User: How can a nanobody grip a site where exposed hydrophobic side chains and loop backbone lie beside lysine and arginines? The target is a Retrotransposon Copia-like N-terminal domain-containing protein from Penicillium.

Target sequence: MDSESGHPKLIRTNYHSWRLDAEVQLIGIGALGIVEGTEPVPEIPITTRAAEITTYTQSVKDYRQAREKAIQWIWNHIHSDFHSIVAAVRRDPRDMWLELERRLDAVCPFHYDYNWINDELPEG

Starting nanobody: QVQLVESGGGLVQPRGSLRLSCAASGFVSRILFISWYRQAPGKEREMVSTIFMGTSKINYSDSVKGRFTISRDNAKNTVYLHMNSLKPEDTAVYYCNALTYYGEPWGQGTQVTVSS

Predicted structure:
Amino acid sequence: MDSESGHPKLIRTNYHSWRLDAEVQLIGIGALGIVEGTEPVPEIPITTRAAEITTYTQSVKDYRQAREKAIQWIWNHIHSDFHSIVAAVRRDPRDMWLELERRLDAVCPFHYDYNWINDELPEG
Amino acid sequence: QVQLVESGGGLVQPRGSLRLSCAASGFVSRILFISWYRQAPGKEREMVSTIFMGTSKINYSDSVKGRFTISRDNAKNTVYLHMNSLKPEDTAVYYCNALTYYGEPWGQGTQVTVSS
């Protein structure tokens, strides 16, 4: 298992445990809200004095950094078989997160019971 | 990715006027605001003016307020700095910079020289 952070990479058979670990790790780097779609977009200031522009600029930089951290973390913690999937959504970390859920949660026919059956998937 | 190209700099007499242009290309819809900065020899780079692309709200530094005007032409994806009542203290390289969610590209700068 070749995880750069020591965490298991996503494969077809470990989505639920991988996701729980990923949520914890994304909290630790300040990026969970980015992938869940709950991080508030920085608001354009009502007044545009120099101090408000500076504060706004920093909030945009922080928001961008959180997006970049989420992208990098997801890229480094999914098996290479999934790299084309996340690249196809133009490296939007929210869309990456949703596309992985759509592809991998949909291959678990007992989702409501959280039982995993990996009977028709490529080796993973 | 956004690219910025400045133009319009040159040599001008005191009390003269110049118009600088900052032409944006690439993903221009992703620009949150454009700022003009300047840097005189031996001095730190300082903000001159900022225009927010979505709201057209504007800021000017105290050193240029009343003399400089920032404006935009959306059809050309260009922001202008109209500089009037120029002083030798305005001599600097003028840069435009964009704030985006993907980066903060800078132009290469255009020299403005106000003769003494």

Expert: It has to cover the nonpolar surface while giving any polar groups it buries a partner. All structures and outcomes here come from comparing predictions, not from measurement. Numbering is sequential along each chain, with no antibody scheme. Replacements are always in the binder, and each variant is built on the running best, initially the starting nanobody.

User: What about Thr50Lys with Gly103Asn? Thr50 in CDR2 rests against target Ile53, and Gly103 in CDR3 grazes target Arg64.

Expert: The variant scores far below the start. No reliable binding arrangement is predicted, so its contacts are unknown. A long, charged lysine may fit poorly beside isoleucine, though either replacement could be responsible.

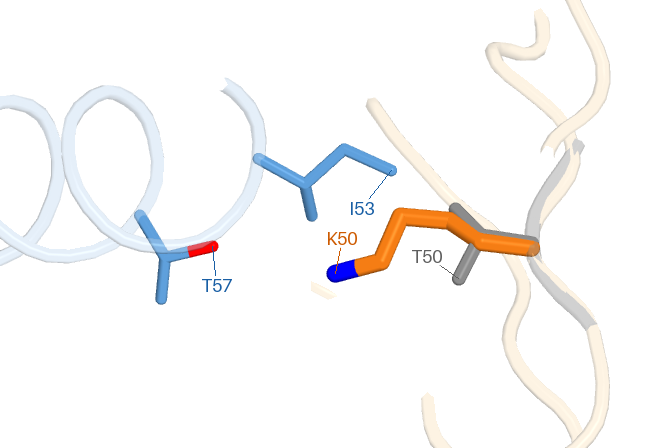
Thr50Lys is overlaid on the earlier pose near target Ile53 and Thr57, with the old side chain gray, the new one orange and target residues blue. The close-ups each come from a single predicted structure, whose polar contacts are dashed; the text follows the consensus of the predictions, so the two can differ.

User: And Arg30Glu with Ile58Thr? Arg30 in CDR1 has no consistent partner, while the backbone of CDR2's Ile58 hydrogen-bonds to target Thr48.

Expert: This scores above the start and becomes the running best. Thr58 keeps the backbone bond, and Glu30 just reaches target Arg91. Binder Lys57 loses its bond to target Pro45, and binder Tyr101 leaves Pro42. Reversing the charge near an arginine plausibly helps, but the two effects cannot be separated.

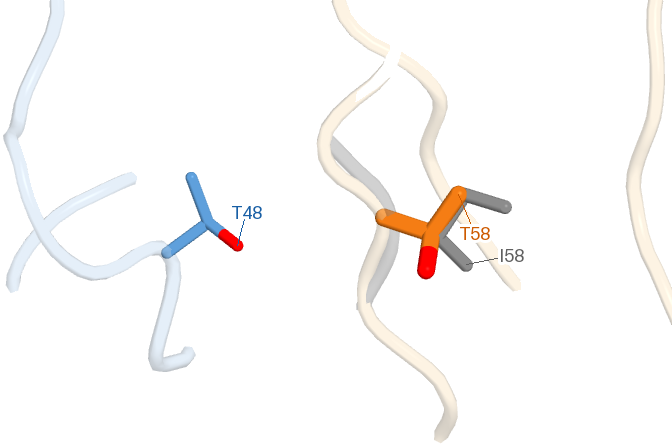
Ile58Thr is shown with target Thr48.

User: What follows from Glu30Tyr and Gly103Leu, where the old residues brush target Arg91 and Arg64, respectively?

Expert: The pair scores below the running best. Tyr30 finds no steady partner, and Leu103 still only skims Arg64. Binder Tyr102 gains a backbone bond to Arg64, but Tyr101 leaves target Tyr63. Losing the acid or constraining the glycine could explain the drop.

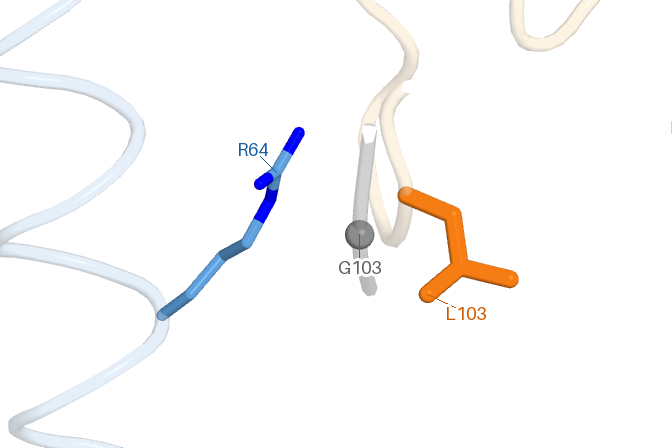
Gly103Leu appears beside target Arg64.

User: Suppose Leu32Asn accompanies Gly103Ser. Leu32 in CDR1 lies against target Val60, and Gly103 grazes Arg64.

Expert: That variant scores below the running best. Asn32 meets target Tyr56 instead of Val60, and Ser103 remains marginal. Binder Tyr101 and Tyr102 gain contacts with target Pro42 and Arg67, respectively, but these may not repay putting a polar amide on a hydrophobic patch.

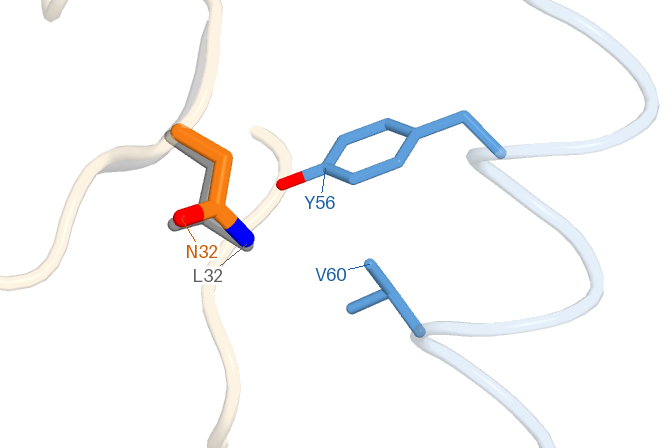
Leu32Asn is drawn with target Tyr56 and Val60.

User: How do Thr50Arg and Tyr102Phe fare? Thr50 touches target Ile53, and CDR3's Tyr102 lightly contacts target Arg64, Arg67 and Arg91.

Expert: They score far below the running best. Arg50 still meets Ile53, Phe102 grazes target Arg64, Glu68 and Arg91, and binder Tyr101 regains Pro42. These contacts do not explain so large a fall, although a bulky cation at position 50 is again a suspect.

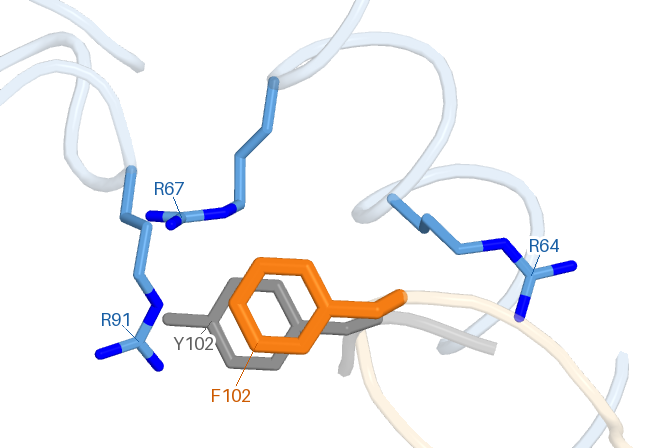
Tyr102Phe is shown among target Arg64, Arg67 and Arg91.

User: Consider Phe33Gln with Thr50Tyr. Both old residues contact target Ile53, and CDR1's Phe33 also covers Tyr56.

Expert: The result scores far below the running best, with no dependable model of the complex. Glutamine may give up useful aromatic packing, while tyrosine may crowd the space that threonine fills.

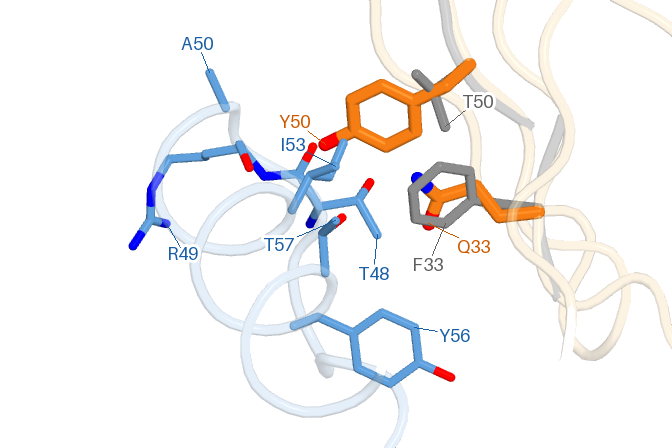
Phe33Gln and Thr50Tyr are overlaid on the earlier pose near target Ile53, Tyr56 and their neighbours.

User: What of Tyr101Phe and Glu104Asp in CDR3? Tyr101 sits against target Val60 and Tyr63, while Glu104 leans on target Lys61 and forms salt bridges with it and Arg64.

Expert: Together they score above the running best, and both are carried forward. Phe101 adds target Val41 and Pro42 to the ring's contacts, Asp104 keeps the salt bridges, and binder Tyr102 now lies along target Arg67 and hydrogen-bonds to it. Without its hydroxyl, the ring may settle better among nonpolar residues, though the shorter acid could also contribute.

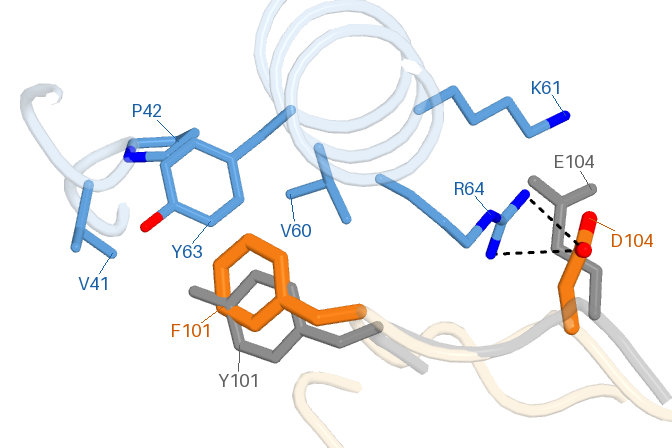
Tyr101Phe and Glu104Asp face target Val41, Pro42, Val60, Lys61, Tyr63 and Arg64.

User: Then Leu99Phe with Phe101Tyr? Leu99 in CDR3 covers target Tyr56, Thr57 and Val60, and Phe101 has the contacts just described.

Expert: This scores far below the running best. Phe99 trades Tyr56 for target Lys61 and Arg64, while Tyr101 retains only Val41 and Tyr63. Binder Gly103 loses a backbone bond to Arg64, and Asp104 its bridge to Lys61. The added bulk probably shifts CDR3 along the helix.

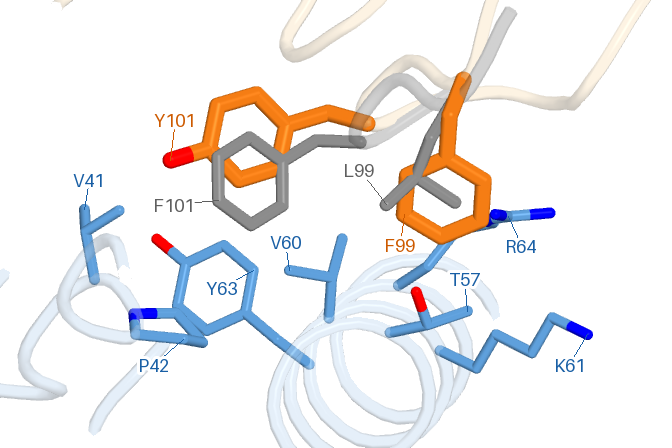
Leu99Phe and Phe101Tyr are shown with target Val41, Pro42, Thr57, Val60, Lys61, Tyr63 and Arg64.

User: What if Phe101Tyr comes with Gly103Asp instead? Phe101 occupies the patch around target Pro42, and Gly103's backbone bonds to Arg64.

Expert: It scores below the running best. Asp103 keeps that bond without adding a salt bridge, and binder Tyr102 stops lying against Arg67. Tyr101 again lacks Pro42 and Val60, which supports the inference that the hydroxyl suits this patch poorly.

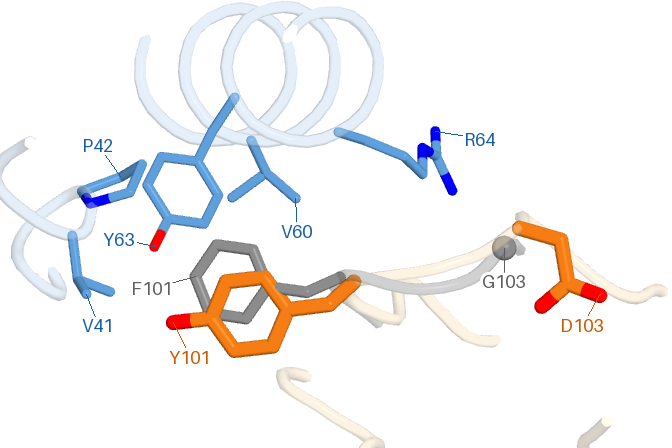
Phe101Tyr and Gly103Asp appear with target Val41, Pro42, Val60, Tyr63 and Arg64.

User: How about Leu32Ile and Asp104Ser? Leu32 now touches target Tyr56 and Val60, and Asp104 pairs with Lys61 and Arg64.

Expert: The variant scores about level with the running best, which stays. Ile32 keeps leucine's contacts and adds target Ile44. Ser104 has only a hydrogen bond to Arg64, and binder Tyr102 loses its bond to Arg67. Either extra packing offsets these losses or the salt bridges matter only modestly.

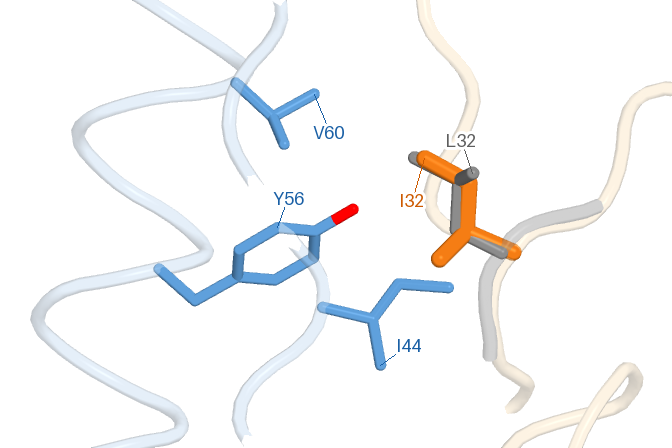
Leu32Ile is drawn with target Ile44, Tyr56 and Val60.

User: And Leu32Met with Phe52Trp? Leu32 meets target Tyr56 and Val60, while CDR2's Phe52 nestles among target Ile44, Pro45, Thr48, Ile53 and Tyr56.

Expert: These score below the running best. Met32 exchanges Val60 for Ile44, and Trp52 loses Ile53. Binder Phe27 and Tyr102 also part from target Arg91 and Arg67, respectively. Both replacements are hydrophobic, so shape is the likelier problem.

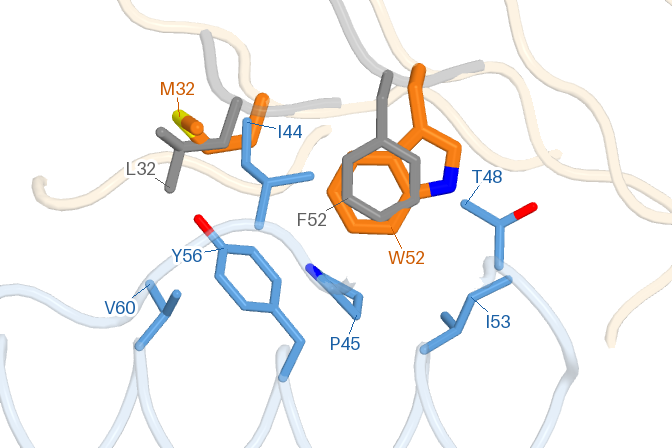
Leu32Met and Phe52Trp are shown against target Ile44, Pro45, Thr48, Ile53, Tyr56 and Val60.

User: What happens with Leu99Ser and Thr100Tyr? Leu99 spans target Tyr56, Thr57 and Val60, and Thr100's backbone bonds to Arg64.

Expert: They score far below the running best, and the prediction settles on no trustworthy pose. Serine would leave hydrophobic surface uncovered, and tyrosine might disturb the loop presenting that backbone bond.

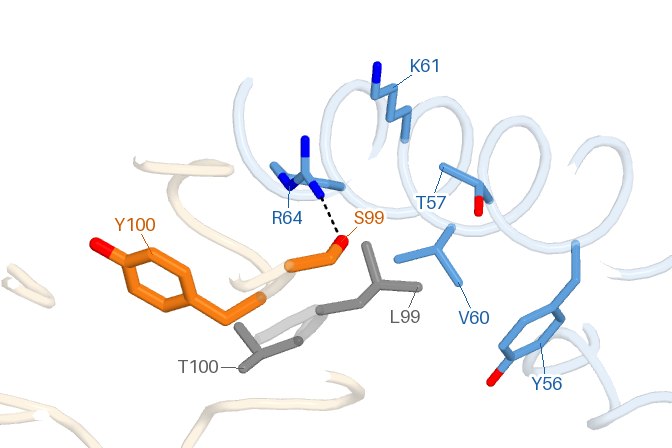
Leu99Ser and Thr100Tyr appear near target Tyr56, Thr57, Val60, Lys61 and Arg64.

User: Take Glu30Arg with Lys57Ile. In the running best, Glu30 forms a salt bridge with target Arg91, and CDR2's Lys57 touches target Thr48 and bonds to the Ile46 backbone.

Expert: This combination scores far below the running best. Arg30 has no stable partner, and Ile57 contacts target Ile46, Thr47 and Thr48 without hydrogen bonding. Binder Phe27, Thr50 and Phe52 lose Arg91, Ile53 and Thr48, respectively. Removing polar anchors on both sides probably loosens the fit.

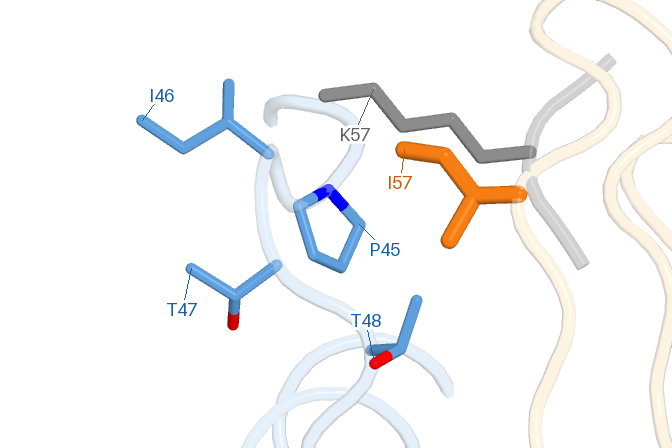
Lys57Ile lies beside target Pro45, Ile46, Thr47 and Thr48.

User: What about Leu32Phe and Thr100Asn, given Leu32's contact with target Tyr56 and Val60, and Thr100's backbone bond to Arg64?

Expert: The pair scores far below the running best and yields no credible docked arrangement. The ring may be too large, or the loop may depend on threonine's branched shape.

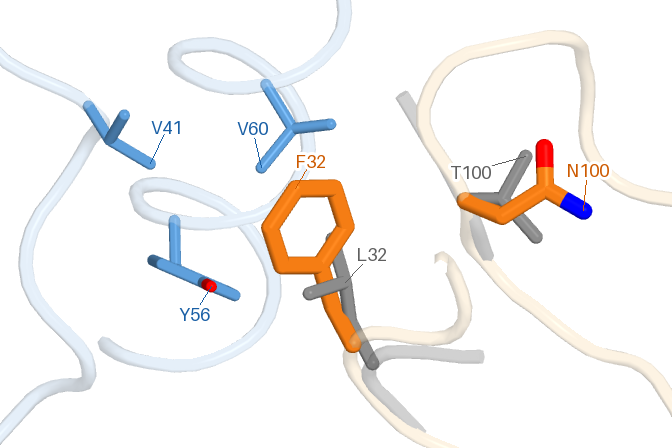
Leu32Phe and Thr100Asn are drawn near target Val41, Tyr56 and Val60.

User: And Leu32Phe with Glu30Gln? Leu32 covers that same patch, and Glu30 pairs with target Arg91.

Expert: This also scores far below the running best. Neutral Gln30 loses the salt bridge, and binder Phe27 leaves Arg91. Phe32 keeps leucine's contacts and adds target Val41, while binder Phe101 gives up Pro42 and Val60 and reaches Arg67. The new ring may be displacing Phe101, compounding the lost charge.

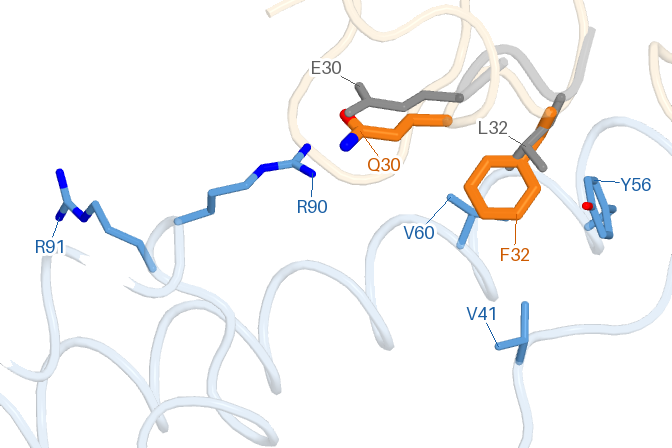
Leu32Phe and Glu30Gln are shown with target Val41, Tyr56, Val60, Arg90 and Arg91.

User: How does Leu32Phe do with Thr50Tyr, where the old residues touch target Tyr56 and Val60, and Ile53, respectively?

Expert: It scores far below the running best, without a reliable pose. Each replacement has fared badly with other partners, suggesting limited room at both positions, although neither appears alone.

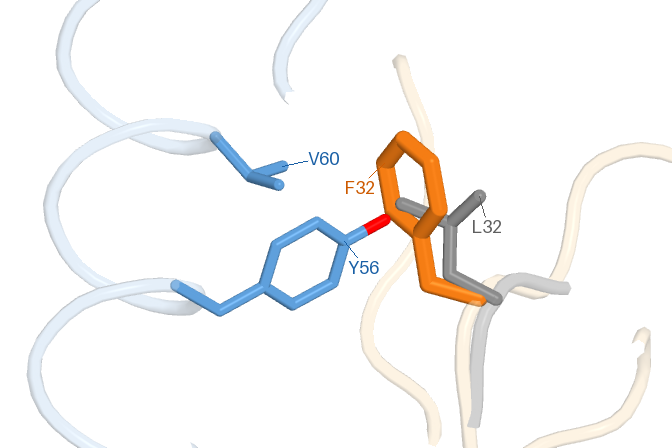
Leu32Phe is overlaid on the earlier pose beside target Tyr56 and Val60.

User: What of Phe52Leu and Tyr102Arg? Phe52 sits between the target's Ile44 loop and Tyr56 helix, while Tyr102 contacts target Arg67 and Arg91, hydrogen-bonding to the former.

Expert: The variant scores far below the running best. Leu52 no longer reaches Ile44 or Tyr56, and Arg102 brings positive charge close to Arg67. Binder Glu30 loses its salt bridge, and Leu99 leaves Tyr56. An underfilled pocket and charge repulsion probably both contribute.

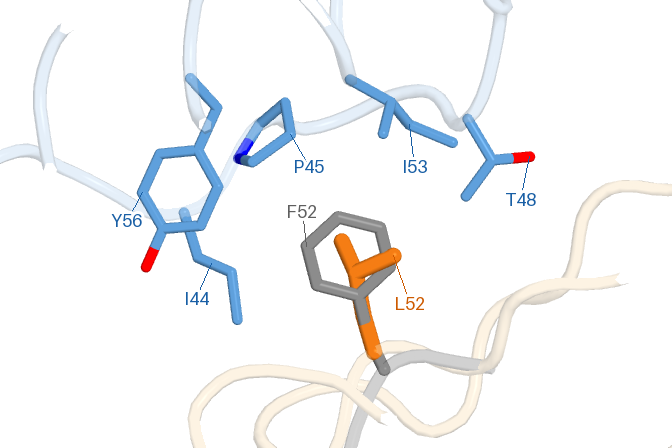
Phe52Leu appears among target Ile44, Pro45, Thr48, Ile53 and Tyr56.

User: And Ser29Asn in CDR1 with Ser56Gly in CDR2? Neither serine consistently touches the target.

Expert: They score about the same as the running best and are not kept. Neither new residue makes a steady contact, which probably explains the indifference.

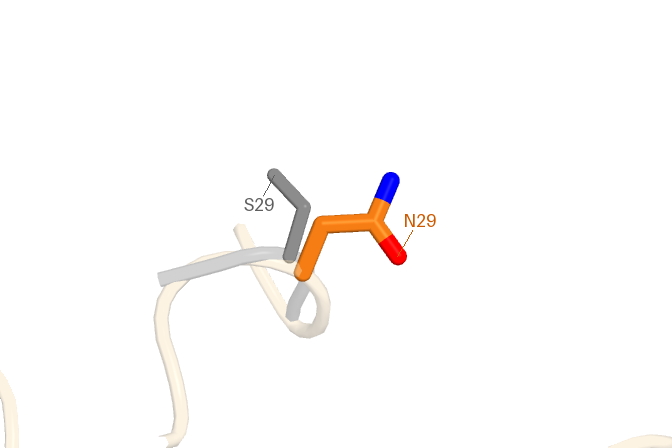
Ser29Asn is shown with no target residue close enough to draw.

User: Which design is best overall, and what does this target want?

Expert: The best carries Arg30Glu, Ile58Thr, Tyr101Phe and Glu104Asp. It scores far above the start, with moderate confidence in the predicted interface.

Final nanobody: QVQLVESGGGLVQPRGSLRLSCAASGFVSEILFISWYRQAPGKEREMVSTIFMGTSKTNYSDSVKGRFTISRDNAKNTVYLHMNSLKPEDTAVYYCNALTFYGDPWGQGTQVTVSS

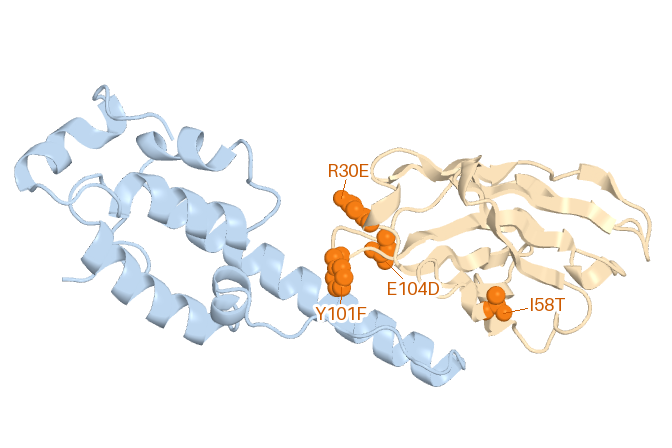
The final complex shows the target in pale blue, the binder in pale orange and the side chains changed from the start as orange spheres.

Because replacements come in pairs, individual preferences remain inferences. The predictions favor a closely fitted hydrophobic core: binder Phe33 and Phe52 against target Ile53 and Tyr56, leucine or isoleucine at 32 and leucine at 99 over Val60, and Phe101 beside Val41 and Pro42. A small threonine at binder position 50 suits Ile53.

Around this core, they favor binder Lys57, Thr58 and Asn59 hydrogen-bonding to the target's Ile46–Thr48 loop, and Thr100 and Gly103 offering backbone to Arg64. The target's basic residues suit an acid at binder position 30 for Arg91, Tyr102 for Arg67, and Asp104 for Lys61 and Arg64, though serine there appears tolerable alongside Ile32.

The things to avoid are bulky residues at 50, rings at 32 or 99, resizing Phe52, polar substitutes for the core's hydrophobic side chains, and positive charge facing the target's arginines.